# Fitting a minibinder to an exposed strand of QueH

The surface this binder covers is an exposed β-strand, flanked by loops and helices that mix hydrophobic patches with charged side chains. It belongs to the epoxyqueuosine reductase QueH from Erysipelotrichia. All structures and binding effects here are computed, not measured.

Target sequence: MVKDNKNYAKMMQKELDLLKKDPKPRLLLHVCCGPCFTIPYIELAPFFEITVYYENSNIYPKKEYDRRLEELQKYITKRQYDIKVIAPPYNNEKFNVDLEPFADLPEGHERCRICFRKRLTSLFQFASQNGYDYCGTALSISRYKSASDVNKIGDELSAKYPNVKWLFADFKKQNGYEKSLQICRDYKLYFQEYCGCIFSYQKYQKKVKNKQLEDKKT

Starting minibinder, 67 residues: QRRLTQDGRRFRLEVDADSMEELFPIYDEVRAELRAAAGGDAKFQSVFIRTDDGIARLTMIAERPDQ

Structure prediction before any mutation:
């Protein structure tokens, strides 16, 4: 996917400046984990009635999916936020069917773009069917996920769902990633060690084995 | 069926249905029931999830503040 020069953080701010907040419009926010939720929620809560959408059938194994959801719920409780969380059906095997042809590609390439598209399609379908004004994702806070990729995919999908607006965003700006790390330390949030998919899990397992072998040599 | 449980200051109310669409309309009713049990200042988290056996579940959790 070709990198663009758009300033998605600026685009978000322009949209926020135009919002009518009486009542606040409804936002369905895709969230993959506790850490990625922290700063985007703080920035968006003044402008939206936010529902969290935990569409993450990519996460493997199921125990990791459950752990990330549980950690997110714990954070919400500790912050005393009064919000809804929607966790649609989990089906990792079915989710991976489209990804298998791209198993050997590095992270951030076509496999990850397909993964984003599947999750954001689910987001738009739910938002459209349930009367949300906006949908968006917290994925762009990650240093390893392209804000350009996720926003291009979201913009493409929005054409199919004209009753829902895509909220352009780049939550890395203004030290967003560093701020999220501080919150994670303060609340002792689980900080995941791989993207979540089985393909990144297998690479992670190999790194753990190699480190154990290196430690035995020392 | 609705199941209300309590563990200390934490209250949990669970409701099962065949679909999430059946749960969305009763959200305010379930919230009101949990508020009656937990108290007026409690903050709520609500999770709509499809369980492993394929039913839809609304879980609402409230924690009463320390006195």
């Amino acid at each position: 996917m070709v990198k663009d020069n758009k300033n998605y953080a600026k685009m978000m701010q322009k949209e926020l400046d135009l919002l009518k907040k009486d009542p606040k419009p409804r936002l369905l926010l895709h969230v993959c984990c506790g850490p990625c939720f922290t700063i985007p929620y703080i920035e968006l809560a003044p402008f939206f009635e936010i529902t969290v959408y935990y569409e993450n059938s990519n996460i493997y194994p199921k125990k990791e999916y459950d752990r990330r959801l549980e950690e997110l719920q714990k954070y919400i409780t500790k912050r005393q936020y009064d919000i809804k969380v929607i966790a649609p059906p989990y089906n990792n095997e079915k989710f991976n069917v489209d990804l298998e042809p791209f198993a050997d590609l590095p992270e951030g390439h076509e496999r990850c773009r397909i993964c984003f598209r599947k999750r954001l399609t689910s987001l738009f379908q739910f938002a459209s069917q349930n009367g949300y004004d906006y949908c968006g994702t917290a994925l762009s806070i990650s240093r390893y996920k392209s804000a350009s990729d996720v926003n291009k995919i979201g913009d493409e999908l929005s054409a199919k769902y004209p009753n829902v607006k895509w909220l352009f965003a780049d939550f890395k700006k203004q030290n967003g990633y560093e701020k999220s790390l501080q919150i994670c330390r303060d609340y002792k949030l689980y900080f995941q060690e791989y993207c979540g998919c089985i393909f990144s899990y297998q690479k992670y397992q190999k790194k753990v084995k190699n480190k154990q072998l290196e430690d035995k040599k020392t | 069926q609705r199941r209300l449980t309590q563990d200390g200051r934490r209250f949990r109310l669970e409701v099962d249905a065949d679909s999430m669409e059946e749960l969305f309309p009763i959200y305010d009713e379930v919230r009101a029931e949990l508020r009656a049990a937990a108290g007026g200042d409690a903050k709520f988290q609500s999770v709509f999830i499809r369980t492993d056996d394929g039913i839809a579940r609304l879980t609402m959790i409230a924690e009463r503040p320390d006195q």

In the starting model, the binder's third strand pairs with target residues I83 to A87, while its first helix meets target D82, K84 and F126. Each trial makes substitutions in the parent, the best binder so far.

## Trial 1

Problem: For binding to QueH, is S46K an upgrade or a downgrade?

Solution: A large predicted downgrade. Binder S46, in the third strand, forms backbone hydrogen bonds with target I83 and V85. With lysine, no reliable complex emerges. Lysine offers the same backbone groups, so its length or charge is the likely difficulty.

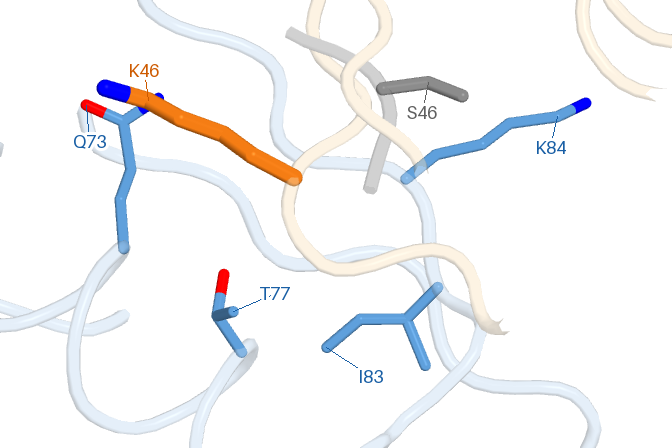
S46K overlaid on the parent's pose near target Q73, T77, I83 and K84, with the old side chain gray, the new orange and target residues blue. Each close-up shows one of several predicted models, with close polar atoms joined by dashes; the discussion ignores those that don't recur across predictions.

## Trial 2

Problem: Does D52E outperform the parent at binding?

Solution: No, they are predicted to perform alike, and the parent stays. Either acid at this third-strand position forms a salt bridge with target K62. The binder shifts, gaining contacts with target T77, D82 and I83 while losing packing against I86 and P89, changes that may cancel out.

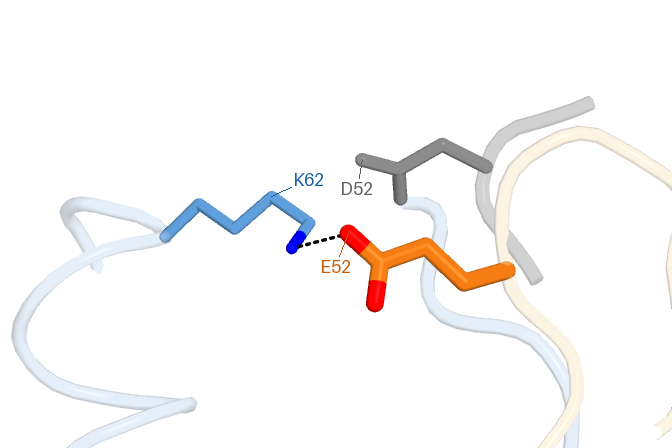
D52E beside target K62.

## Trial 3

Problem: Does D52W make this a weaker binder?

Solution: Yes, far weaker in the prediction. The variant cannot be placed with confidence. Tryptophan is bulky and cannot form the salt bridge with target K62; since glutamate is tolerated, the negative charge probably matters.

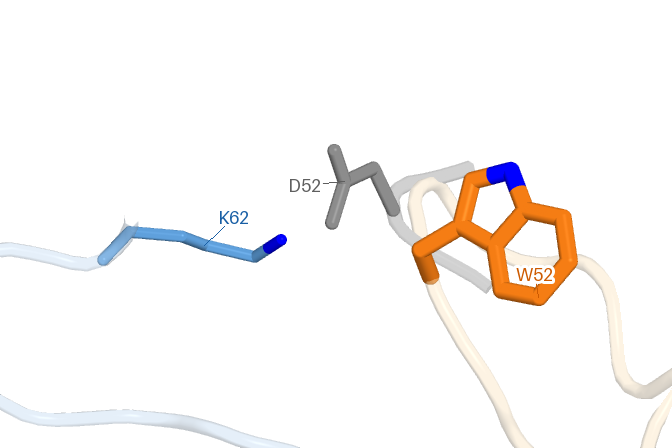
D52W beside target K62.

## Trial 4

Problem: Is F48H an upgrade or a downgrade for binding?

Solution: A steep computed downgrade. Binder F48 lies against target K84 and I86 and pairs its backbone with target V85 and A87. Histidine leaves the pose uncertain, perhaps because its polar ring suits this hydrophobic contact poorly.

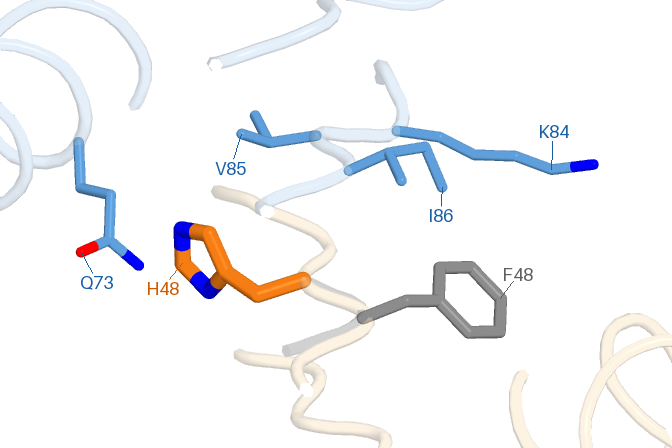
F48H overlaid on the parent's pose, with target Q73, K84, V85 and I86.

## Trial 5

Problem: Does K43N/F44Y bind better than the parent?

Solution: No, it is predicted to underperform. In the parent these third-strand residues only graze the target loop from Q80 to I83, and the variant has no dependable pose. Such light contacts do not explain the loss, and neither substitution can be singled out.

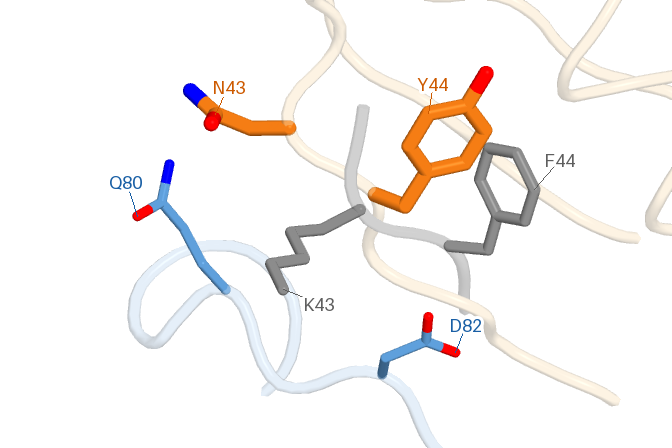
K43N/F44Y overlaid on the parent's pose, near target Q80 and D82.

## Trial 6

Problem: Does M20V weaken binding?

Solution: Yes, modelled binding is weaker. Binder M20, in the first helix, brushes target I86, A87 and P88, whereas valine rests against target F126. The binder shifts, gaining packing against target Q73 and V85 but losing contacts with I86 and P89 and the K62 salt bridge, apparently a poor exchange.

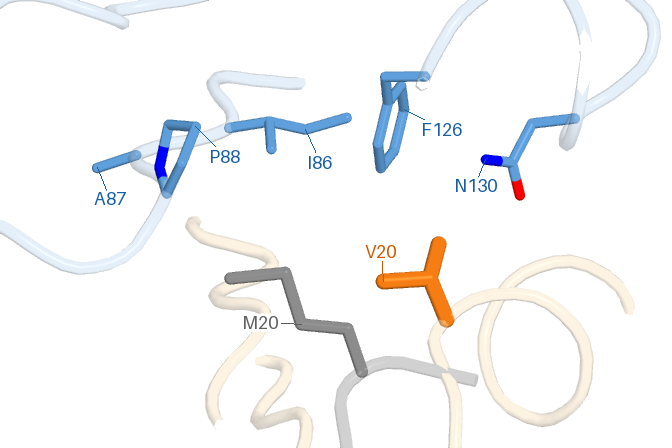
M20V with target I86, A87, P88, F126 and N130.

## Trial 7

Problem: Does R31Y upgrade or downgrade binding?

Solution: It downgrades predicted binding sharply. Binder R31 reaches from the first helix to form a salt bridge with target D82. Neutral tyrosine cannot replace that charge pair, which may be why no convincing pose is found.

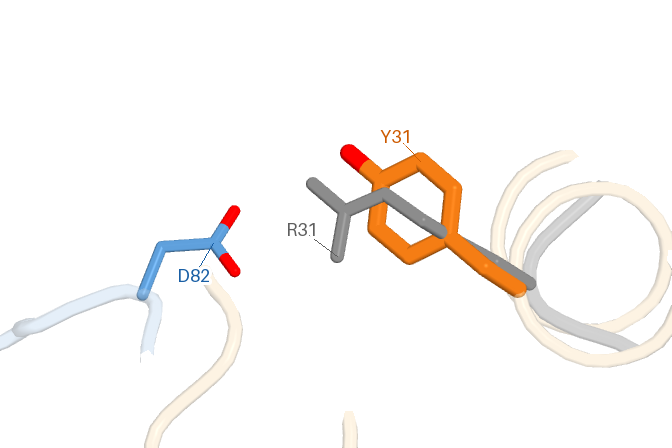
R31Y overlaid on the parent's pose, beside target D82.

## Trial 8

Problem: Does S46Y outperform the parent?

Solution: No, it is expected to bind less well. Tyrosine packs against target I76 and T77, and the backbone bonds to target I83 and V85 pass to binder V47. Packing against target I86 and P89 is lost, suggesting that making room for the ring displaces the strand.

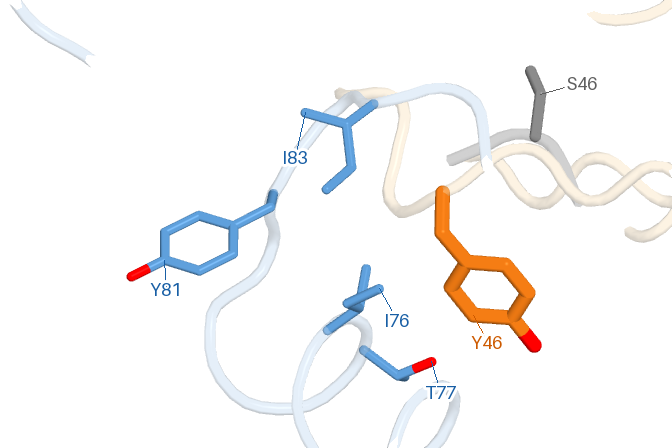
S46Y near target I76, T77, Y81 and I83, with the parent overlaid on the new pose.

## Trial 9

Problem: Does V47L/F48Y make this a weaker binder?

Solution: Yes, much weaker by computation. In the parent, V47 touches target Q73 and F48 sits against the target strand. Both side chains grow, one gaining a hydroxyl, and the pose becomes unreliable. Crowding is plausible, though either substitution could be responsible.

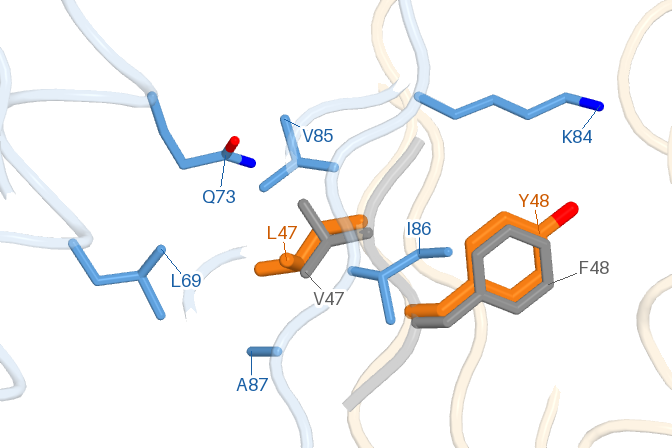
V47L/F48Y with target L69, Q73 and K84 to A87.

## Trial 10

Problem: Is S46D an upgrade or a downgrade?

Solution: A large downgrade in predicted binding. Serine's backbone pairing with target I83 and V85 gives way to an uncertain pose. As lysine also fares badly, this site seems to disfavor charge of either sign.

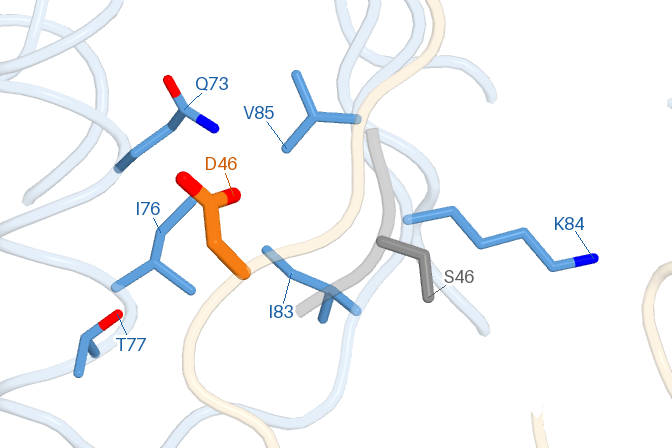
S46D overlaid on the parent's pose, near target Q73, I76, T77 and I83 to V85.

## Trial 11

Problem: Does Q45D beat the parent at binding?

Solution: No, their computed binding is similar, so the parent stays. Binder Q45 packs against target I76, while aspartate only skims target T77 and Q80 to D82. New backbone bonds from binder V47 and packing against target L69 may offset lost contacts, including those with target I86 and P89.

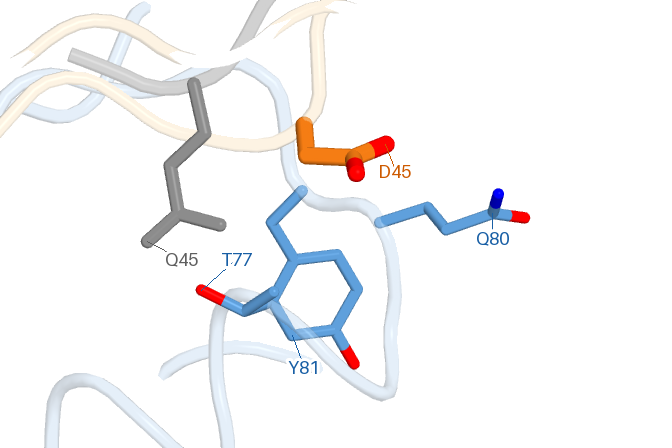
Q45D near target T77, Q80 and Y81, with the parent overlaid on the new pose.

## Trial 12

Problem: Does T51A weaken binding?

Solution: No, predicted binding is stronger, and this variant becomes the parent. Neither threonine nor alanine at this third-strand position touches the target consistently, so the contacts do not explain the gain.

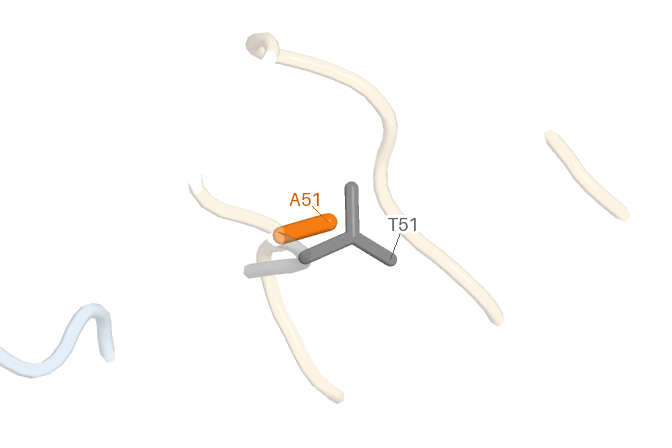
T51A, with no target residue close enough to draw.

## Trial 13

Problem: Is S46F an upgrade or a downgrade?

Solution: A predicted downgrade. The position loses its backbone bonds to target I83 and V85, and the ring only brushes nearby residues, including target I76 and T77. Binder F24 gains packing against target I86. As with tyrosine, bulk at position 46 appears to disturb strand pairing.

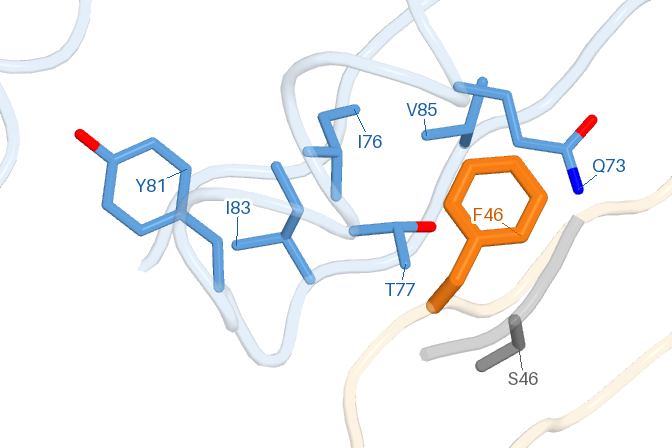
S46F near target Q73, I76, T77 and I83, with the parent overlaid on the new pose.

## Trial 14

Problem: Does R10L/R31Y outperform the parent?

Solution: No, it underperforms in the model. Binder position 10, in the second strand, grazes target T77 either way, while Y31 gives up the salt bridge to target D82. New contacts with target I76 and Q80 apparently cannot compensate. The drop is milder than for R31Y alone, but the parent now carries T51A, so R10L cannot be credited.

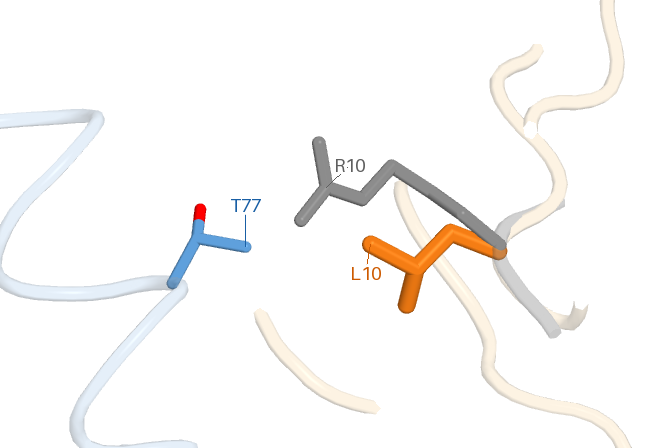
R10L beside target T77.

## Trial 15

Problem: Does R31P make this a weaker binder?

Solution: Yes, it is predicted to be weaker. Proline makes no lasting target contact and may also strain the helix. The missing salt bridge to target D82 is the likely cost shared by every replacement of R31.

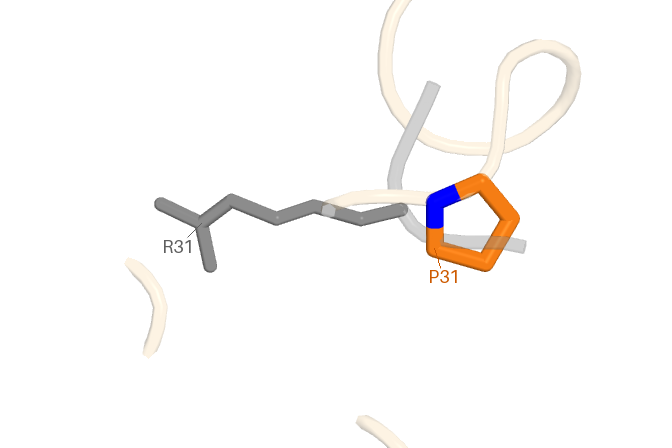
R31P, with the parent overlaid on the new pose and no target residue close enough to draw.

## Trial 16

Problem: Is F48L/R50K an upgrade or a downgrade?

Solution: A predicted upgrade, and both substitutions join T51A in the parent. Binder position 48 trades backbone bonds with target V85 and A87 for packing against V85. Where R50 lay against target P89, K50 packs against target L69 and A87 and forms a salt bridge with D66, despite the nearby positive charge of target K62. Binder S46 gains hydrogen bonds to target Q73 and T77, and binder F44 meets target D82. The strand seems better seated, though neither substitution is tested alone.

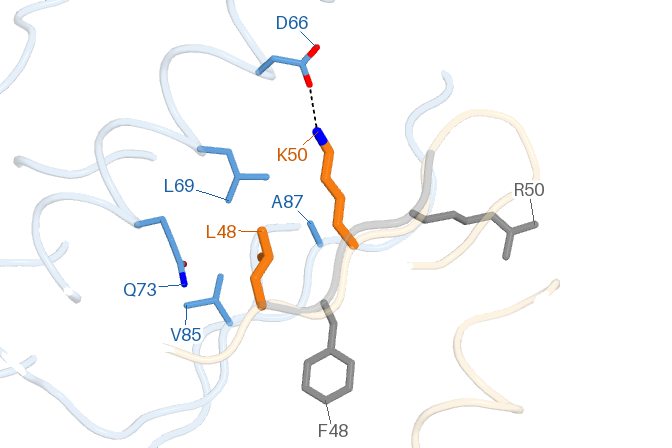
F48L/R50K near target D66, L69, Q73, V85 and A87, with the previous parent overlaid on the new pose.

## Trial 17

Problem: Does Q45L outperform the parent?

Solution: Yes, it is predicted to bind better and is kept. In this parent Q45 rests against target T77. Leucine holds that contact and adds target Q80, although binder S46 loses its hydrogen bond to target Q73. A nonpolar side chain may better cover the carbon-rich parts of T77 and Q80.

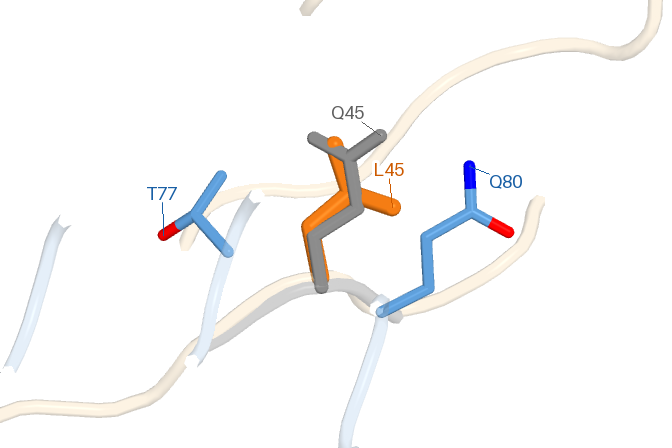
Q45L with target T77 and Q80.

## What this surface asks of a binder

The best design is T51A/F48L/R50K/Q45L. Its modelled interface is confident, and its predicted binding is far better than that of the start.

Final sequence: QRRLTQDGRRFRLEVDADSMEELFPIYDEVRAELRAAAGGDAKFLSVLIKADDGIARLTMIAERPDQ

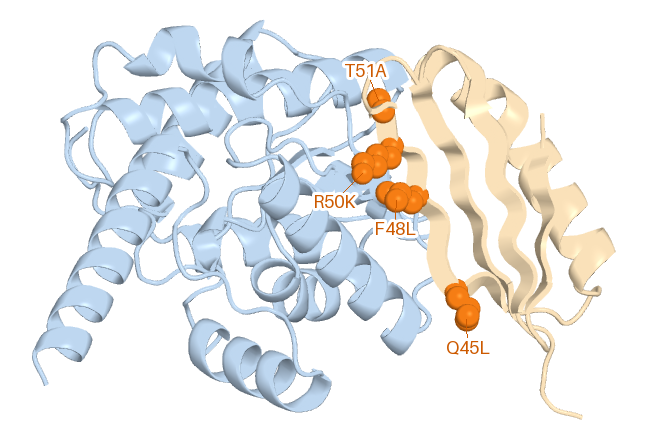
The final complex, with the target pale blue, the binder pale orange and the substituted side chains as orange spheres.

The predictions favor a binder strand paired with target V85 and A87, here through the backbones of binder V47, I49 and A51. Along it, they favor leucine at 45, a small neutral serine at 46, alanine at 51, and leucine at 48 combined with lysine at 50, which reaches target D66. From the helix, binder M20, F24 and Y27 supply packing against target I86, F126 and K84 respectively, though F24 and Y27 are never varied.

They also favor arginine at binder position 31, opposite target D82, and an acid at 52, opposite target K62. They disfavor removing either salt bridge, placing a charge or an aromatic ring at 46, shortening M20 to valine, or putting histidine at 48.